User: The target is the PEGA domain-containing protein from Sutterella.

Target sequence: MRRSAKFTVLGVLGTVLLLSGCTTYVSVASDPEGAVITSADGSETYGRAPVTIEYDRDTLEANLGKVPGFVATWPSGAKAATEAPYVVRDFKYGAQIELQRPADAPGLEEDLRFALEQAQERAKRAEADRRRLQLYYQGGWMHGPFFGPGFWYFP

Starting minibinder: PPNLSPKSRLRAMIIEIIAQILLLIKEDDDDDDDDEDIEIVIAQLVSLYEEFRNSDLSPEERKELVKETIILIIIALLQ

The predicted pose of the binder on its target:
């Protein structure tokens, strides 16, 4: 995306968000990373953690903050879940949920391997991006030590 | 990233460091440019040390992280 278009898009997005003010964001992360997040009733698949799920605030308030619970499923088949229904207590700032893999579930090595593979891809991409930035910005910026996909997600 | 528990933050940091070390090892080139890659790993190790020092981990949590680190090292060595 070109620089001027990025500034224009960011400006319009900022204005729309300020005028709307009606969305509650629920962020769901998994530990180890990469579990697939679904609703506890099975009706929705939200994607591979970390994910951000949007709820209409007025609807959420009318339902007393209740949403379907969340289930994380790791590649091994290990699962973790929130309570169902899950209650969002802060309609303005939303919620941040971390689902931890059960320590005693089988397949730990498979799930750790998957998380490592994801981290390797991030490291490879970050190196490629750093080399491109060095071409554009002499004396350029270094990446930080914790450079992952959740670092740049837009809440 | 989201506000993770101390154990989960440390696990994520360990995985990232091992991934970075694997990238460094695969870059089998001559040498003088490896200083930047080594600096990244050193910075990550310093951050891990600081996070570990500031964390109030139970002995059980520490044992769990050690076990998982050994598993991750074995996975990395078998690649």
């Amino acid at each position: 995306m070109r620089r001027s278009a990025k500034f224009t898009v960011l400006g319009v997005l900022g204005t729309v968000l300020l005028l709307s003010g009606c969305t509650t964001y629920v962020s769901v992360a998994s530990d180890p990373e990469g579990a697939v997040i679904t609703s506890a009733d099975g009706s929705e698949t939200y994607g591979r953690a970390p994910v951000t799920i949007e709820y209409d605030r007025d609807t959420l308030e009318a339902n007393l903050g209740k949403v379907p619970g969340f289930v994380a499923t790791w590649p091994s088949g290990a699962k973790a879940a929130t309570e169902a229904p899950y209650v969002v207590r802060d309609f303005k700032y939303g919620a941040q949920i971390e689902l931890q893999r059960p320590a005693d579930a089988p397949g730990l090595e498979e799930d750790l391997r998957f998380a490592l593979e994801q981290a390797q891809e991030r490291a490879k991409r970050a190196e490629a991006d750093r080399r491109r930035l060095q071409l554009y910005y002499q004396g350029g910026w270094m990446h930080g030590p914790f450079f992952g996909p959740g670092f740049w997600y837009f809440p | 990233p989201p506000n993770l528990s101390p154990k989960s933050r440390l696990r994520a940091m360990i995985i990232e460091i091992i991934a970075q070390i694997l990238l460094l090892i695969k870059e089998d080139d001559d040498d003088d440019d490896d200083d930047e890659d080594i600096e990244i790993v050193i910075a990550q190790l310093v951050s891990l040390y600081e996070e570990f020092r500031n964390s109030d981990l139970s002995p059980e949590e520490r044992k769990e992280l050690v076990k998982e680190t050994i598993i991750l090292i074995i996975i990395a060595l078998l690649q």

Reply: None of these binders has been made or tested; their structures and binding effects are all predictions.

User: What does M13->R/K26->Y/Q79->S do to the binder?

Reply: It is expected to hurt badly. Binder Q79 originally hydrogen-bonds to target Q120, while M13 and K26 have no lasting partners. Serine may be too short for that bond, but the variant cannot be placed reliably on the target, so the cause is uncertain.

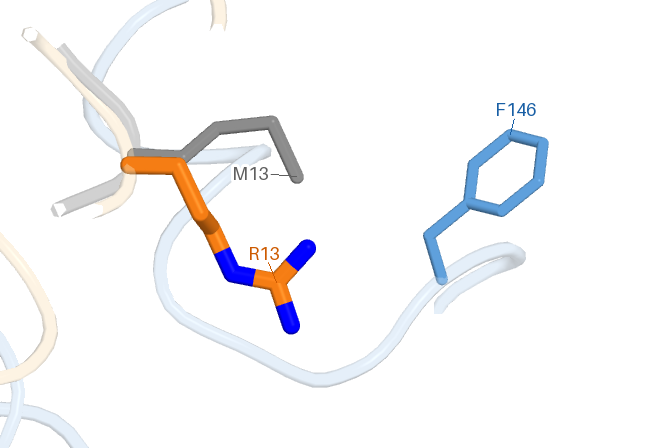
Binder M13->R with target F146, showing the old side chain in gray, the new in orange and the target in blue. The close-ups each come from a single predicted structure, whose polar contacts are dashed; a bond that most other predictions lack is treated as absent in the text.

User: What about K26->E/L57->P/K63->A?

Reply: This scores about level with the parent, the best design so far, and is not kept. Binder E26 gains a salt bridge to target K124, while positions 57 and 63 stay off the interface. Binder K7 loses its hydrogen bond to target Q100, perhaps offsetting the gain.

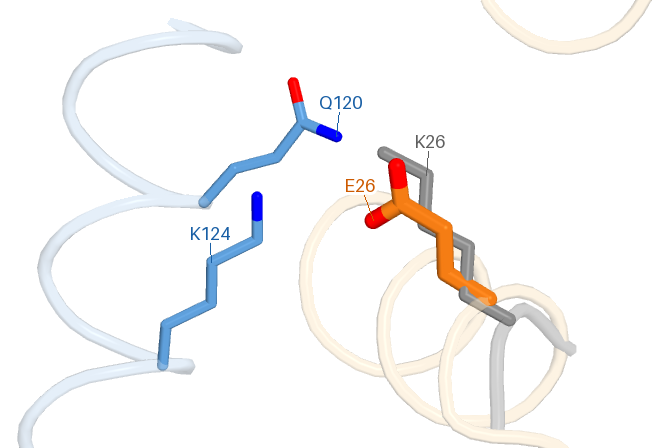
Binder K26->E with target Q120 and K124.

User: And A19->G/L22->K/K26->D/K67->T?

Reply: The variant scores far below the parent. In the parent's first helix, A19 rests against target A119 and Q120, and L22 against target L116 and Q120. Glycine may loosen that helix and lysine may disrupt the hydrophobic packing, though no dependable complex emerges to show it.

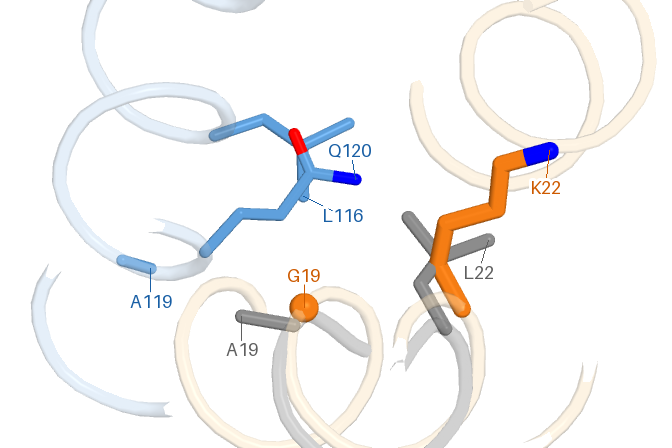
Binder A19->G/L22->K with target L116, A119 and Q120.

User: How does R11->Y/I18->Q/E64->L/E68->D fare?

Reply: It is expected to hurt greatly, and its placement is uncertain. The parent's R11 forms a salt bridge with target D31, while its I18 and E68 lie against target L116 and L112 respectively. Losing the positive charge or putting a polar group against L116 could each contribute.

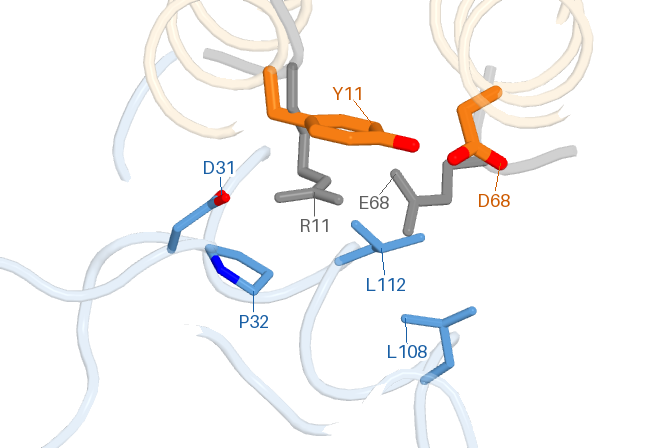
Binder R11->Y/E68->D, overlaid on the parent's pose, with target D31, P32, L108 and L112.

User: What happens with E27->D/D37->R/E64->Q?

Reply: This scores far above the parent and replaces it. In the binder's second helix, D37 pairs with target R130 but sits near the like charge of target E127. R37 forms a salt bridge with E127 instead, plausibly turning repulsion into attraction, although no variant isolates this substitution. Binder D27 stays near E127, and Q64 only grazes the target. Elsewhere, binder D33 gains a salt bridge to target R131, and binder S5 loses its hydrogen bond to target Q100.

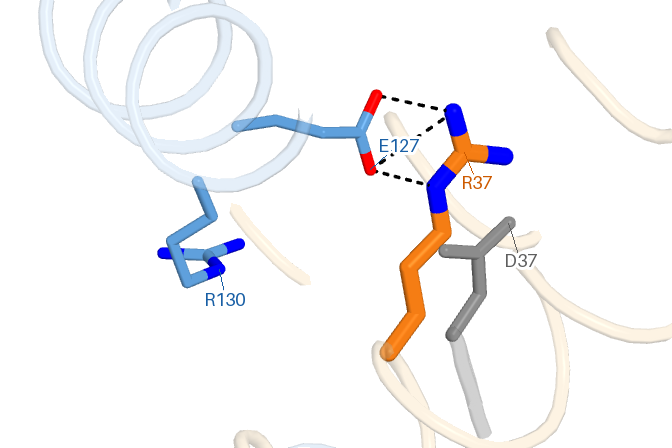
Binder D37->R with target E127 and R130.

User: What about S8->Y/E36->W/I71->M?

Reply: It falls far below the new parent. Binder S8 hydrogen-bonds to target D31, E98 and Q100, whereas tyrosine lies against that patch without those bonds. Binder W36 still touches target R130 but gives up E36's salt bridge, and M71 keeps I71's partners. The lost polar contacts are the likeliest explanation.

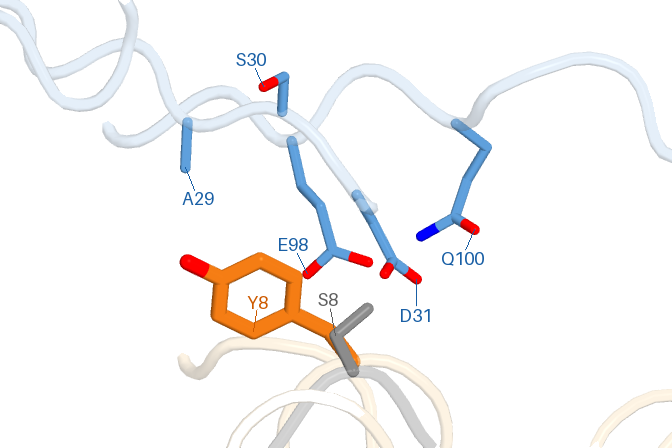
Binder S8->Y with target A29, S30, D31, E98 and Q100.

User: And E16->D alone?

Reply: Little change is expected, and the parent stays. The shorter acid in the first helix keeps the salt bridge to target R122. It also avoids the like charge of target E33, with no evident benefit.

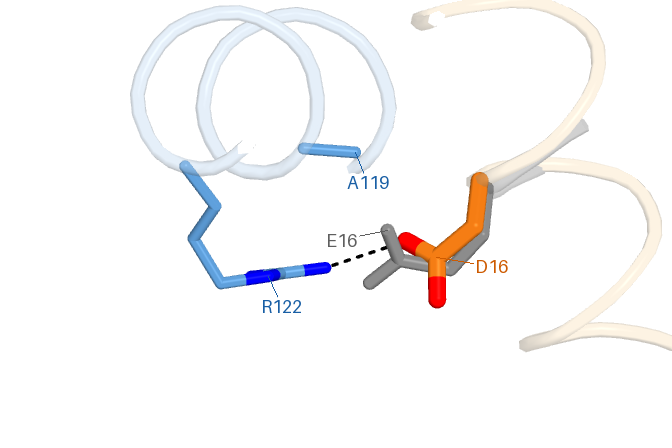
Binder E16->D with target A119 and R122.

User: How about E16->K/A19->E/D33->T/E39->D?

Reply: Together these are expected to hurt severely. They remove the acids that pair with target R122 and R131, and put a larger, charged residue where binder A19 meets the target helix. Either change could matter, but the model finds no convincing arrangement.

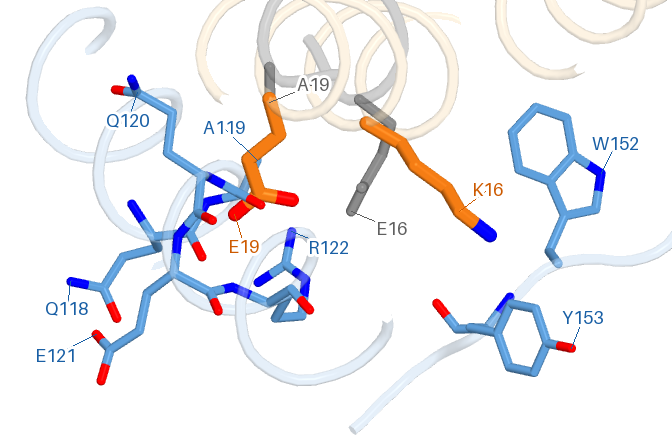
Binder E16->K/A19->E, overlaid on the parent's pose, with target residues including A119, Q120 and R122.

User: What does E68->Q do?

Reply: It scores about the same as the parent and is not adopted. In the binder's third helix, E68 touches target L112, and glutamine reaches target L108 too. The charge seems dispensable beside these leucines.

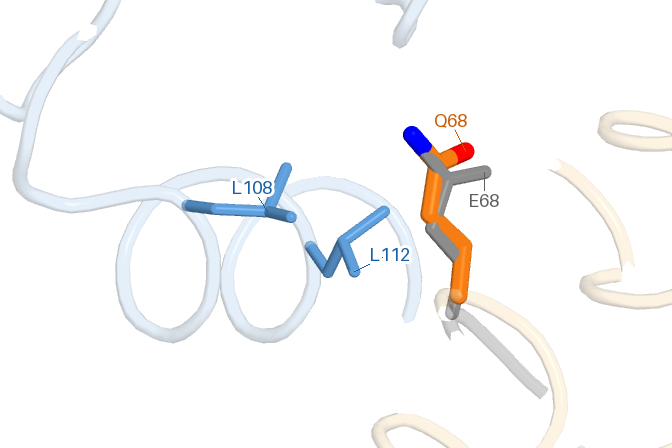
Binder E68->Q with target L108 and L112.

User: And S5->Y/E16->I/Q64->Y?

Reply: That variant scores far below the parent, with no trustworthy binding geometry. The parent's S5 hydrogen-bonds to target E98, its E16 pairs with target R122, and its Q64 makes only glancing contact. Isoleucine cannot keep the salt bridge and the tyrosines may be too bulky, but their effects cannot be separated.

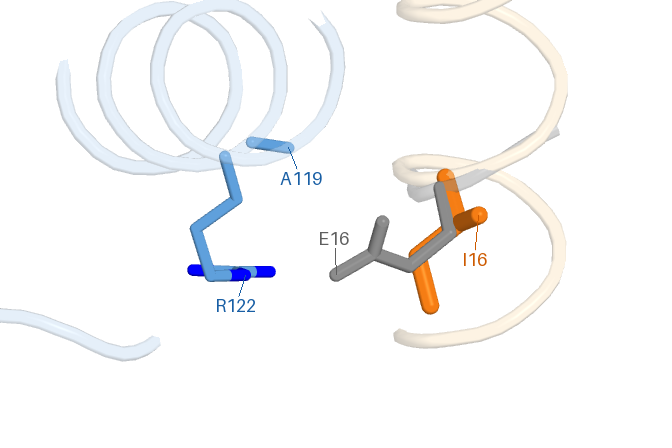
Binder E16->I with target A119 and R122.

User: What about N3->F?

Reply: It is expected to help, and this variant becomes the parent. In the binder's opening loop, N3 only brushes target Q96. Phenylalanine lies across target strand residues S27, A29, Q96, I97 and E98. The gain belongs to this one substitution, probably because the broad ring covers surface that asparagine leaves exposed.

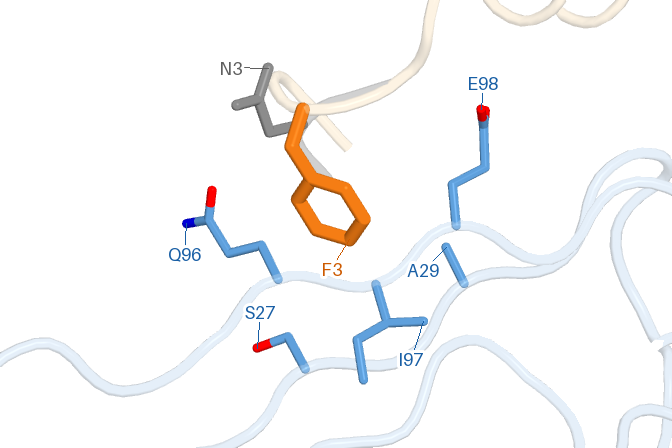
Binder N3->F with target S27, A29, Q96, I97 and E98.

User: How does L4->I/I18->L/Q64->F compare?

Reply: It scores far below the parent. Binder F64 sits more fully against target A103 and L108, but positions 4 and 18 nearly lose contact with target E98 and L116 respectively. Binder F3 also loses its packing against target S27. Side-chain shape may therefore matter even when hydrophobicity is conserved.

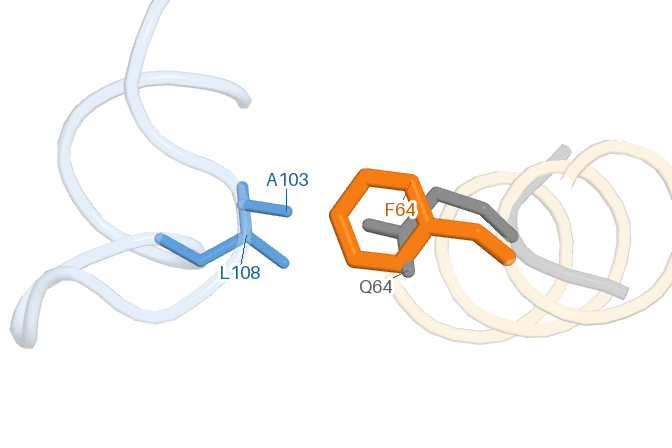
Binder Q64->F with target A103 and L108.

User: And S5->E/R11->E/E36->K?

Reply: This is expected to hurt a great deal. In the parent, S5 bonds to target E98, R11 to target D31, and E36 to target R130 and R131. Each substitution would bring like charges together, so repulsion is plausible, though the variant's contacts cannot be modelled reliably.

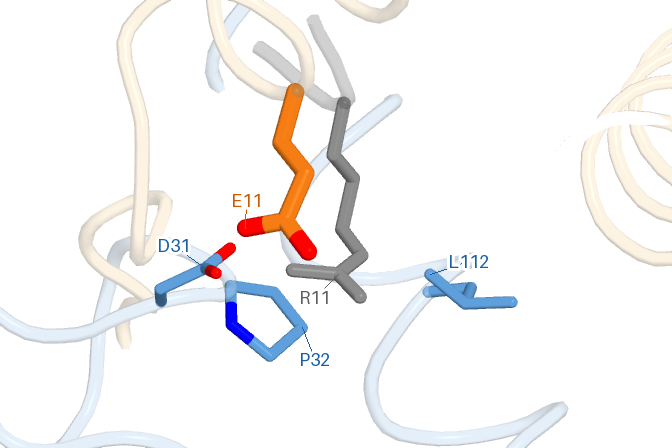
Binder R11->E, overlaid on the parent's pose, with target D31, P32 and L112.

User: What happens with E16->D/L23->V/E68->T/L78->Q?

Reply: It scores above the parent, and all four substitutions carry forward. In the binder's third helix, Q78 hydrogen-bonds to target R113 where leucine has no stable contact, and T68 touches target L108 as well as L112. Binder V23 keeps target A123 and trades E127 for K124, while binder D16 holds target R122 but lies near E33. Binder D27 also gains a salt bridge to target R131, and binder R37 settles against E127. The new polar contacts may help, but no single substitution can be credited.

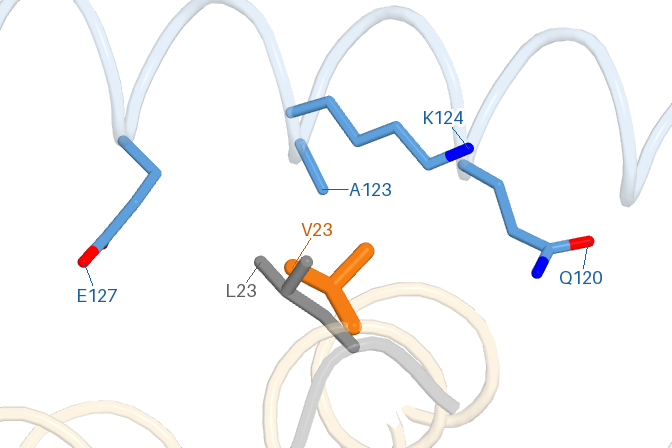
Binder L23->V with target Q120, A123, K124 and E127.

User: How about S8->Q/R11->A/A19->N?

Reply: The combination is expected to hurt sharply and yields no credible complex. Alanine removes binder R11's salt bridge to target D31. Larger side chains may also upset binder S8's hydrogen bonds and A19's fit against target A119 and Q120.

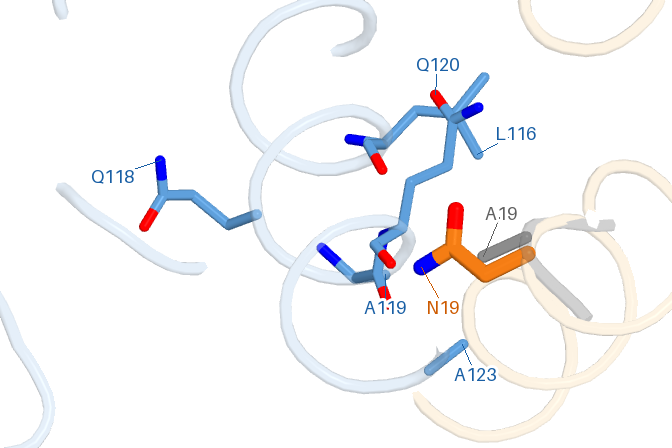
Binder A19->N, overlaid on the parent's pose, with target residues including A119 and Q120.

User: And Q64->L?

Reply: It scores on a par with the parent and is not kept. Leucine in the third helix turns a light touch on target A103 into fuller packing, which apparently adds little.

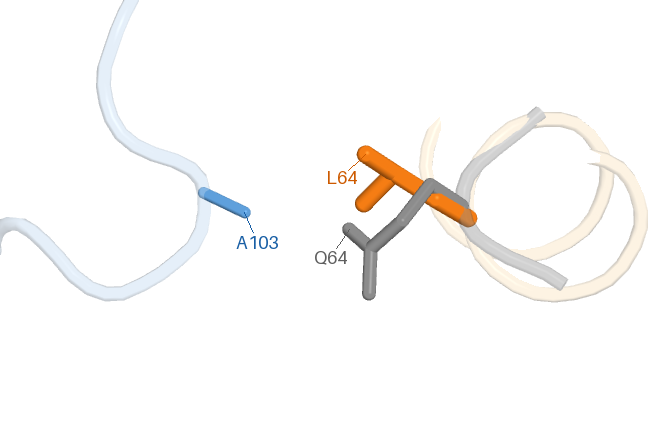
Binder Q64->L with target A103.

User: Which design is best overall?

Reply: The one carrying N3->F/E16->D/L23->V/E27->D/D37->R/E64->Q/E68->T/L78->Q, which scores far above the start and has a confidently predicted interface.

Final sequence: PPFLSPKSRLRAMIIDIIAQILVLIKDDDDDDDDDERIEIVIAQLVSLYEEFRNSDLSPEERKQLVKTTIILIIIALQQ

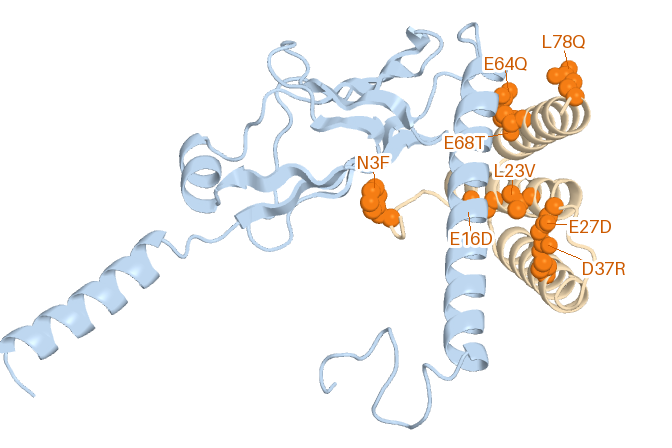
The final complex, with the target pale blue, the binder pale orange and side chains that differ from the start as orange spheres.

User: What does this target want from a binder?

Reply: Along the target's strands, the predictions favor phenylalanine at binder position 3, small hydrogen-bonding residues at 5 and 8, and arginine at 11 facing target D31.

Along the target's helical stretch from L108 to K124, they favor hydrophobic packing from binder I15, I18, L22, V23, I71, L72 and I75, with a small alanine at 19. Binder glutamines 78 and 79 add hydrogen bonds to target R113 and Q120.

They also favor matched charges: a binder acid at 16 for target R122, arginine at 37 for target E127, and acids at 27, 29, 33 and 36 for target R130 and R131. Binder positions 64 and 68 tolerate some variation.

The predictions argue against enlarging binder residues 5, 8 or 19, removing the charges at 11, 16 or 36, and making 18 or 22 polar, although these warnings all come from variants with several substitutions.